# Fitting a helical minibinder to a bacterial cold-shock protein

This site on a bacterial cold-shock protein poses a problem of mixed chemistry. The target's strands expose the aromatic rings of W28, F35, F37 and F47, close to the charges of K27, K33, D45, R51 and K76. Covering such rings risks stripping water from those charges without offering them partners.

Target sequence: MSQVGSVGYDSESEEDEDDDREQGTVKWFNSSKGFGFLTMENGDDVFVHYRAIRGRGRRFLVEGQLVRFYVTEGEKGKQAENVSIIRG

Starting binder, 67 residues: DMTEEERDIFADHVLEMVKEPKYKPIIQEFMKSGDDSLKGFYEFLKERNLLPFFPAFAAFLEKLINQ

Co-folded model of the target and the binder:
Amino acid sequence: MSQVGSVGYDSESEEDEDDDREQGTVKWFNSSKGFGFLTMENGDDVFVHYRAIRGRGRRFLVEGQLVRFYVTEGEKGKQAENVSIIRG
Amino acid sequence: DMTEEERDIFADHVLEMVKEPKYKPIIQEFMKSGDDSLKGFYEFLKERNLLPFFPAFAAFLEKLINQ
């Protein structure tokens, strides 16, 4: 059945051509300490610092939020970068 | 209340700890709890005999707790 994932009434993107970041969920975030963990698509948890959260004013996440992010590898291990909350 | 710099340092120490897989779930359990105090976290690490393995982190926490 031709389906309307491309209909114009839903701004939620099913096409990731503009955003090649990984999608995951916020496992937990401690706002007073400014960090938490995201669950990656493969099931692993990745550290996220509040400075990696994109946007102004709100540098915190809430458990269960859907997010997009890059995973980077450093001396201290994997970290999430360019973290955005997905509106849905 | 930690300054922004102190929070960055704290997070960096935690990131170093959780490189070791056995510490990741332990630290996550504490950080998800309602106890957000530095003293509570220090005692948590002490109870588990972790302080000797992370002497820089222990010193950092002691400085903040003792003012």
């Amino acid at each position: 059945m031709s389906q309307v994932g491309s209909v114009g009434y839903d701004s939620e993107s099913e096409e990731d051509e503009d955003d090649d970041r990984e999608q995951g969920t916020v496992k937990w975030f401690n706002s007073s300490k400014g960090f938490g963990f995201l669950t990656m698509e493969n099931g692993d948890d990745v550290f996220v610092h509040y400075r990696a959260i994109r946007g102004r004013g709100r540098r915190f996440l809430v458990e269960g939020q859907l997010v997009r992010f890059y995973v980077t590898e450093g001396e201290k291990g994997k970290q999430a970068e360019n973290v955005s909350i997905i509106r849905g | 209340d930690m300054t922004e710099e102190e929070r960055d340092i704290f997070a960096d120490h935690v990131l170093e700890m959780v490189k070791e897989p056995k510490y990741k779930p332990i630290i996550q359990e504490f950080m998800k709890s309602g106890d957000d105090s530095l003293k509570g976290f220090y005692e948590f690490l002490k109870e588990r005999n972790l302080l000797p393995f992370f002497p820089a982190f222990a010193a950092f926490l002691e400085k903040l707790i003792n003012q």

The binder meets the site mainly through its first two helices and the loop after them. All structures and binding outcomes here are computational estimates, and none has been measured. Each design modifies the best design so far and is compared with it. Residues belong to the binder unless marked as the target's.

## F to L at position 10, L to V at 15, K to V at 24, L to K at 38

These substitutions are predicted to diminish binding sharply. On helix 1, L10 loses the contact with target F35, while V15 keeps leucine's partners. On helix 2, V24 cannot hydrogen-bond to the backbone of target D45. Hydrogen bonds to target W28 and N30 also disappear, so the cost may be distributed.

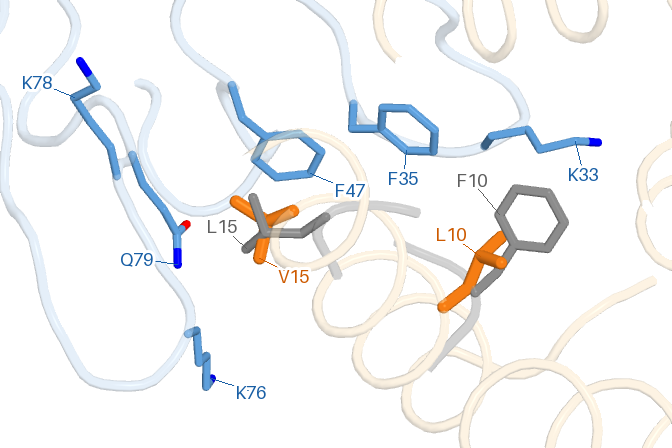
L to V at 15 and F to L at 10 near target F35 and F47, with old side chains gray, new ones orange and target residues blue. Each close-up shows one of several predicted models, with close polar atoms joined by dashes; the text counts only contacts that most of the models share.

## E to L at position 4, D to K at 8, A to S at 11, V to E at 14

Predicted binding falls steeply, and the binder cannot be placed reliably. Both acids that paired with target R51 are gone, and a charge replaces the valine against target F35; either could be costly.

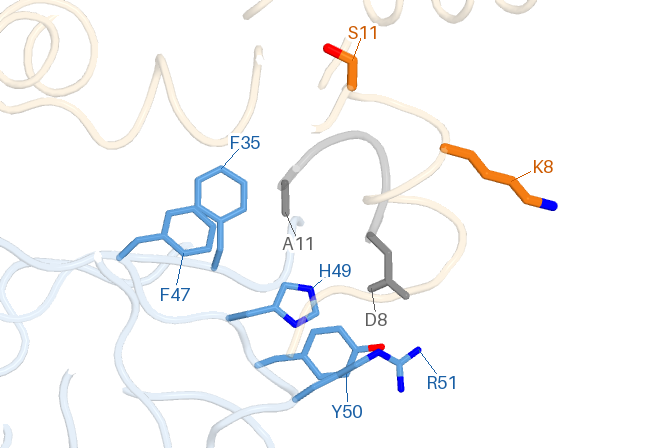
D to K at 8 and A to S at 11, overlaid on the earlier pose near target H49 and R51.

## F to L at position 10, V to K at 18

This pair greatly diminishes predicted binding and leaves the pose uncertain. The old side chains covered target F35 and F37, which suggests a loss of nonpolar packing.

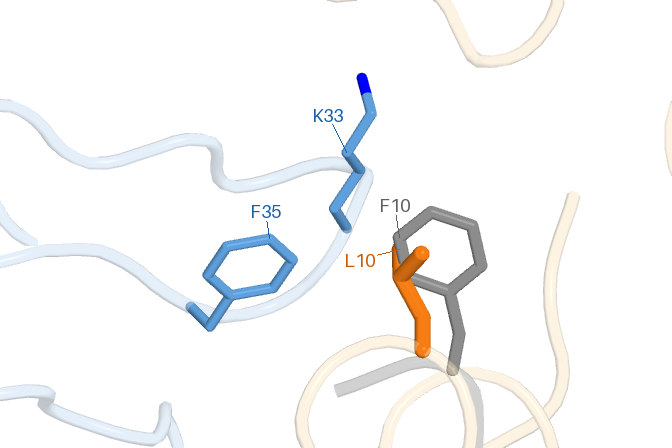
F to L at 10 beside target K33 and F35.

## K to A at position 24, Q to V at 28

Binding is predicted to diminish. Both new residues still touch target F37, but neither side chain can supply the former hydrogen bonds to target W28 and D45.

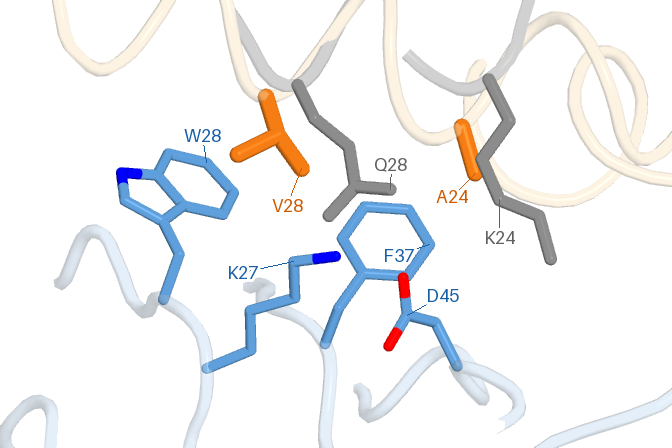
Q to V at 28 and K to A at 24 near target W28, F37 and D45.

## E to W at position 4, R to T at 7, F to N at 10, Q to E at 28

A large loss of binding is predicted, with no dependable pose. Removing the salt bridge to target R51 and the ring against target F35 may both contribute.

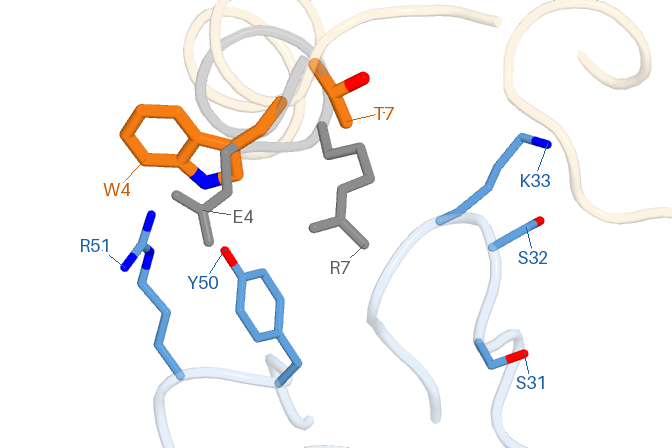
R to T at 7 and E to W at 4, overlaid on the earlier pose near target K33, Y50 and R51.

## E to I at position 4, R to Q at 7, A to I at 11, Q to I at 28

Together these are predicted to diminish binding. Q7 gains hydrogen bonds to the target backbone, and I11 reaches more of the aromatic surface. Apparently that does not repay losing the salt bridge to target R51 and the hydrogen bonds from position 28.

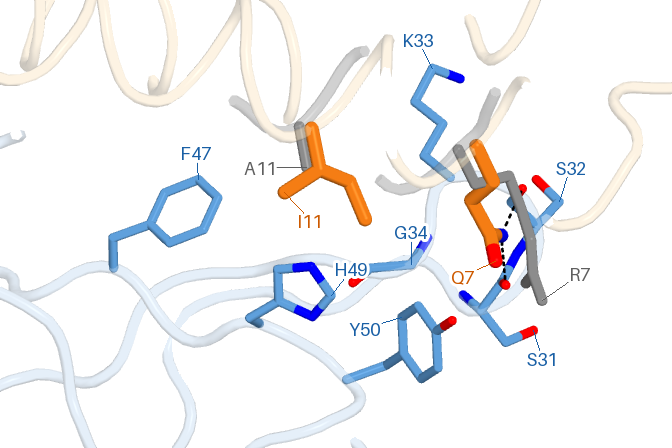
A to I at 11 and R to Q at 7 near target S31, S32, F47 and H49.

## D to S at position 8, Q to D at 28

This pair is predicted to boost binding and is carried forward. D28 keeps the hydrogen bond to target W28 and adds a salt bridge to target K27. That plausibly outweighs its proximity to the like-charged target D45, and the loss of position 8's bonds to target H49 and R51.

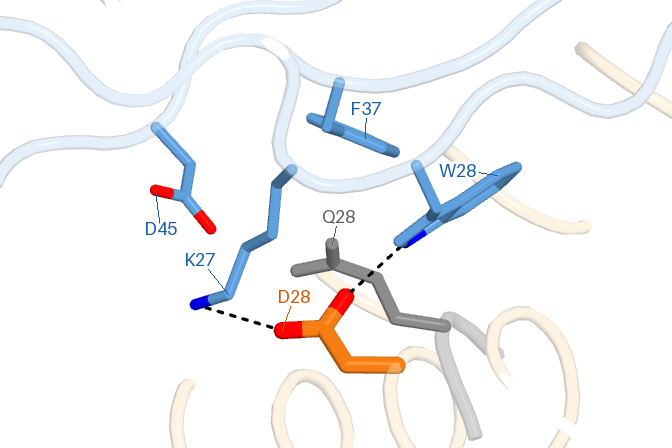
Q to D at 28 among target K27, W28, F37 and D45.

## D to Y at position 12, V to R at 18, D to E at 36

Modelled binding diminishes. E36 pairs with target K33 and R18 with target D45, but R18 also approaches the positive target K27, and Y12 forfeits the salt bridge to target K76.

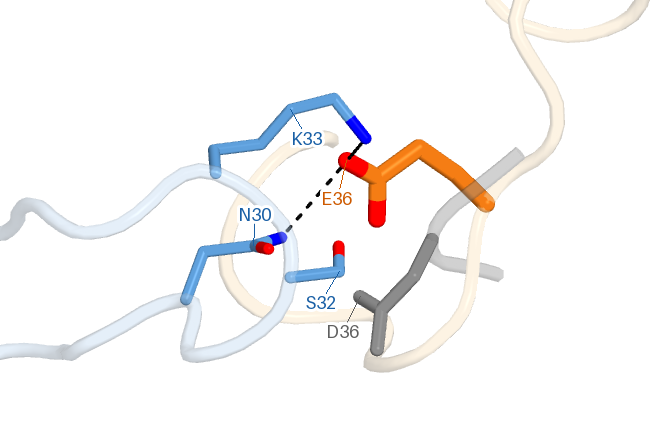
D to E at 36 beside target N30, S32 and K33.

## F to M at position 10, A to G at 11, F to K at 53

Predicted binding is essentially unchanged, and the substitutions are not kept. M10 still covers target F35, G11 only grazes the rings, and position 53 has no steady target partner. An aromatic ring at 10 therefore seems dispensable.

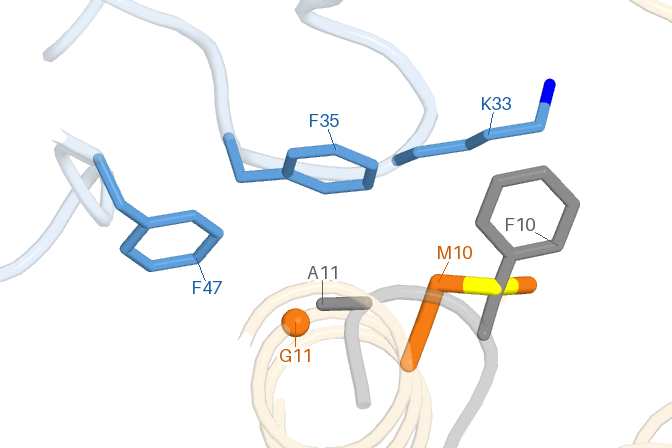
F to M at 10 and A to G at 11 near target F35 and F47.

## K to N at position 19, D to E at 28, A to K at 56

The prediction is for much diminished binding. E28, one methylene longer, retains the salt bridge to target K27 but loses the hydrogen bond to target W28. N19 and K56 offer little contact, and D12 loses its salt bridge to target K76.

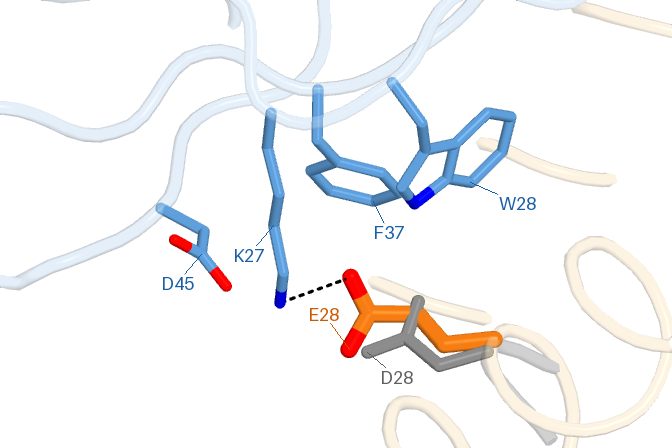
D to E at 28 near target K27 and W28, with the old binder overlaid on the new pose.

## R to L at position 7, V to K at 14

These are predicted to diminish binding severely, and no reliable complex emerges. V14 lay against target F35, where lysine, like glutamate earlier, would probably be expensive to bury.

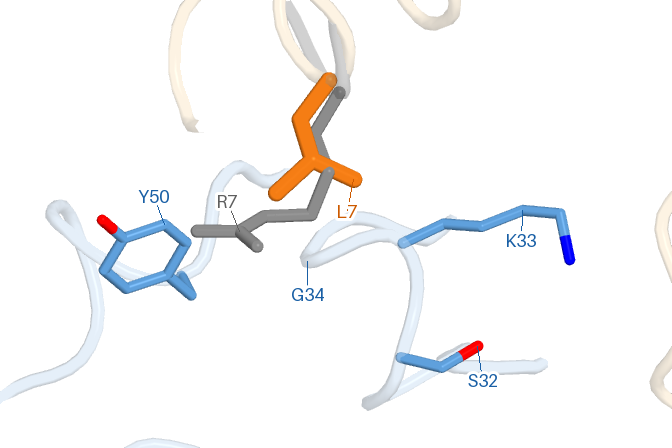
R to L at 7, overlaid on the earlier pose near target K33 and Y50.

## M to G at position 2, K to Q at 24, M to I at 31, D to E at 36

Computed binding drops a long way. G2 lets go of target K33, Q24 lacks the salt bridge to target D45, and K32 leaves target W28 and E63. I31 and E36 preserve their predecessors' contacts.

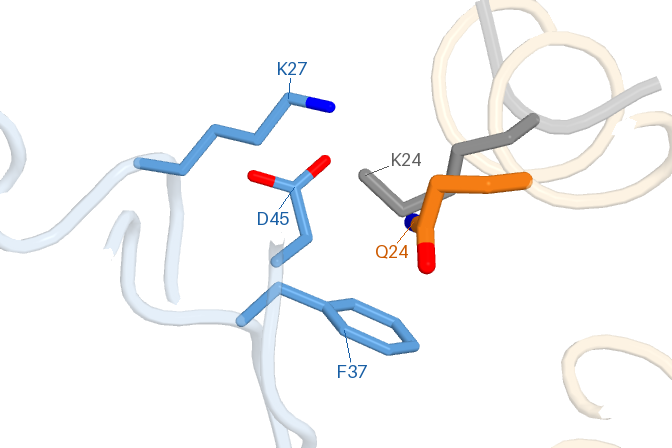
K to Q at 24 near target K27, F37 and D45.

## F to W at position 10, D to G at 28, K to H at 32

Binding is expected to diminish greatly, and the pose is unresolved. Glycine removes the side chain that engaged target K27 and W28 and may loosen helix 2, while tryptophan may crowd target F35.

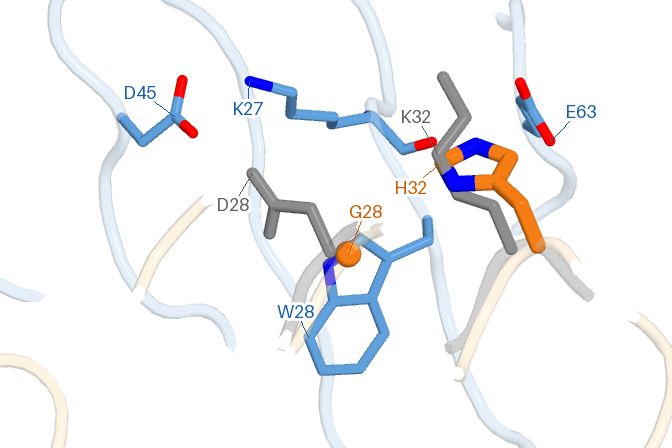
K to H at 32 and D to G at 28, overlaid on the earlier pose near target K27, W28 and E63.

## F to L at position 10, A to K at 11

This pair sharply diminishes predicted binding. L10 again misses target F35, and K11 brings a charged side chain against target F35 and F47, which offer it no countercharge.

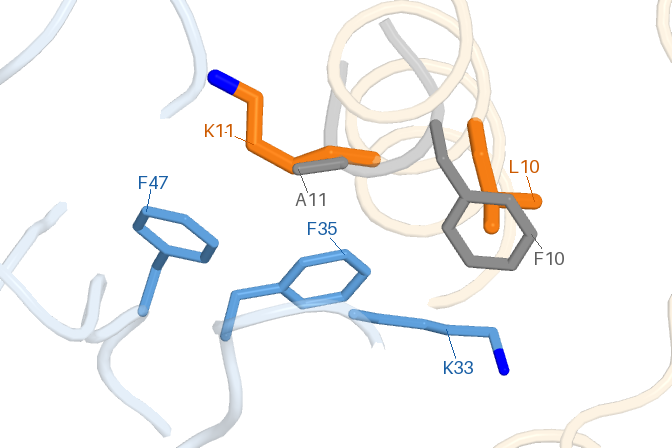
A to K at 11 and F to L at 10 near target F35 and F47.

## R to M at position 7, S to D at 8, F to M at 10

These are predicted to boost binding, giving a new best design so far. M7 lies against target K33 without arginine's like charge and also reaches target Y50. The restored D8 regains target H49 and R51, and M10 keeps target F35 covered. Their individual shares cannot be separated.

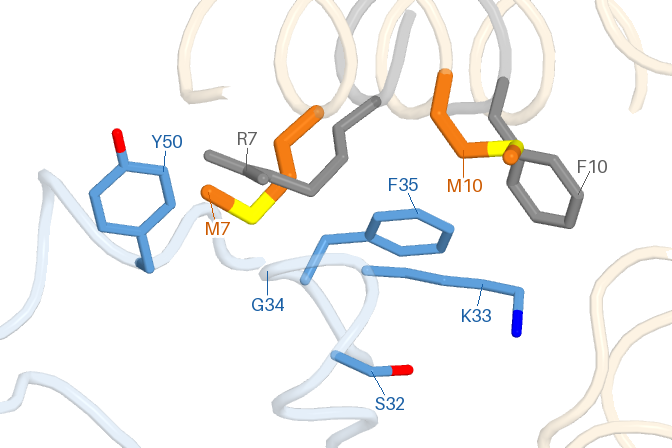
R to M at 7 and F to M at 10 near target K33, F35 and Y50.

## L to F at position 15, S to T at 33, F to H at 44

Predicted binding holds level, so these are left behind. F15 extends from target F47 to target K76 through Q79, while T33 and H44 make no steady contact. The contacts do not explain why the extra packing brings no gain.

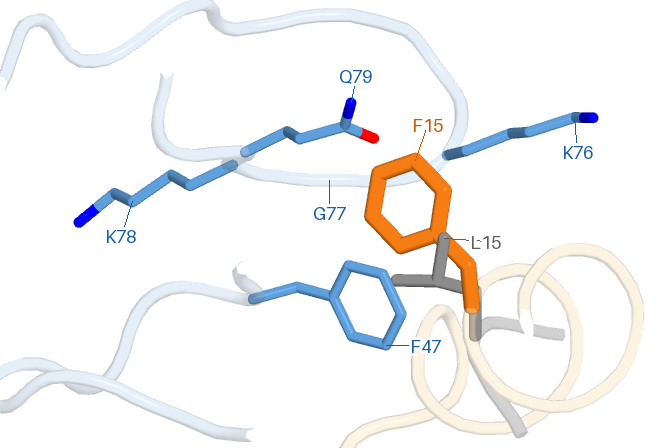
L to F at 15 near target F47, K76 and Q79.

## M to L at position 7, A to Y at 11, D to Y at 12, V to Y at 14

A steep fall in binding is predicted, without a trustworthy pose. Tyrosines at 11 and 14 may be too bulky for helix 1 to settle on target F35, and the acid paired with target K76 is gone.

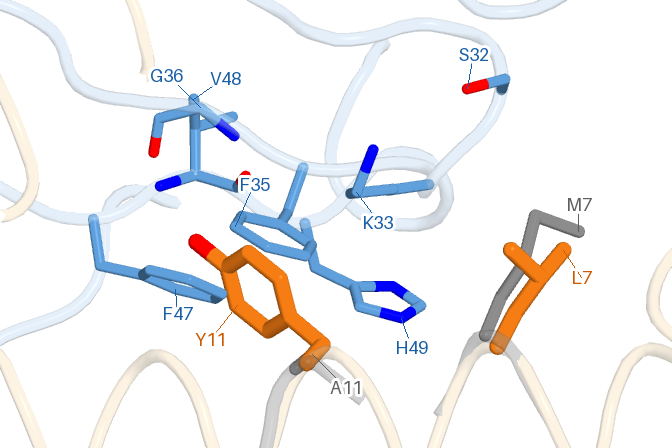
M to L at 7 and A to Y at 11, overlaid on the earlier pose near target K33, F35 and F47.

## A to G at position 11, V to I at 14, K to L at 24, F to Y at 54

This set is predicted to boost binding and is kept. I14 spans target F35, F37 and F47, where valine reached only the first. L24 gives up the salt bridge to target D45 but still covers target F37, and it removes a positive charge near target K27. G11 may make room for this packing, while Y54 has no steady target contact.

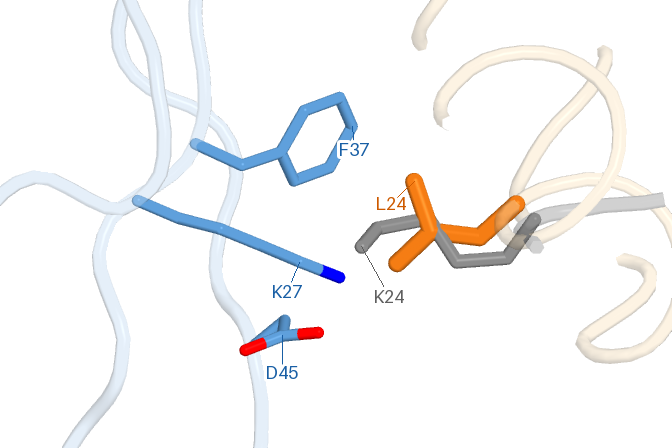
K to L at 24 near target K27, F37 and D45.

## M to R at position 7, D to H at 8, M to Y at 31

These strongly diminish modelled binding. H8 loses the salt bridge to target R51, R7 returns a positive charge beside target K33, and Y31 lacks methionine's contact with target F35.

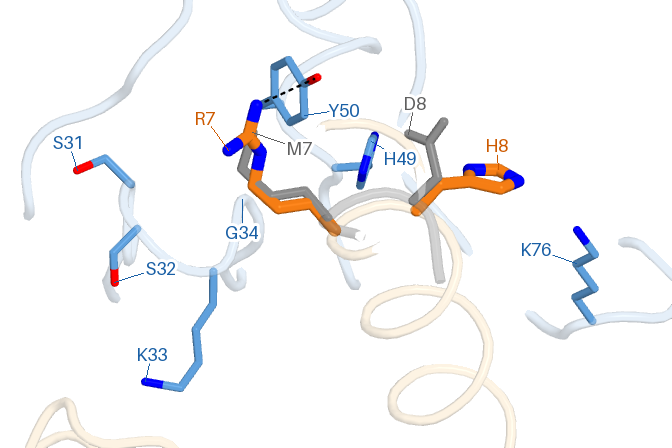
M to R at 7 and D to H at 8 near target K33, H49 and Y50.

## What this target wants from a binder

The best design overall carries M7, M10, G11, I14, L24, D28 and Y54, and is predicted to bind far better than the starting one.

Final sequence: DMTEEEMDIMGDHILEMVKEPKYLPIIDEFMKSGDDSLKGFYEFLKERNLLPFYPAFAAFLEKLINQ

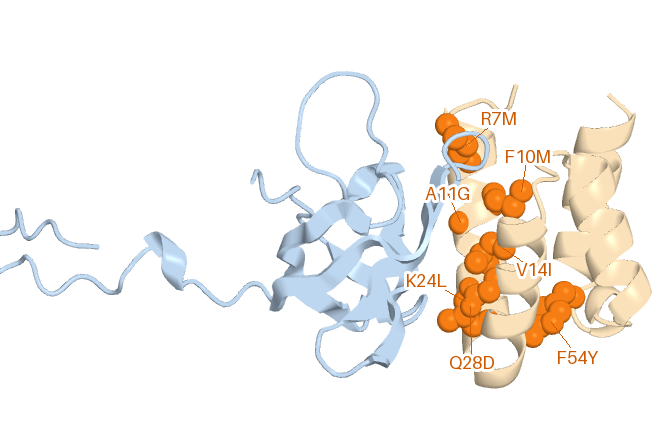
The final complex, with the target pale blue, the binder pale orange and side chains that differ from the start as orange spheres.

Because substitutions always came in groups, preferences at single positions are inferences. The predictions favor a nonpolar center of moderately sized side chains: M10 and I14 over target F35, L15 on target F47, V18 and L24 on target F37, and I27 and M31 on target W28. Position 11 does best as glycine or alanine, and methionine suits position 7, against target K33 and Y50.

Around that center, they favor acids facing the target's bases: E4 and D8 at target R51, D12 at target K76, and D36 at target K33. Aspartate at 28 both pairs with target K27 and hydrogen-bonds to target W28.

The predictions disfavor designs with charges at 11, 14 or 18, tyrosines at 11 and 14, leucine at 10, or a residue at 28 that gives up the hydrogen bond to target W28.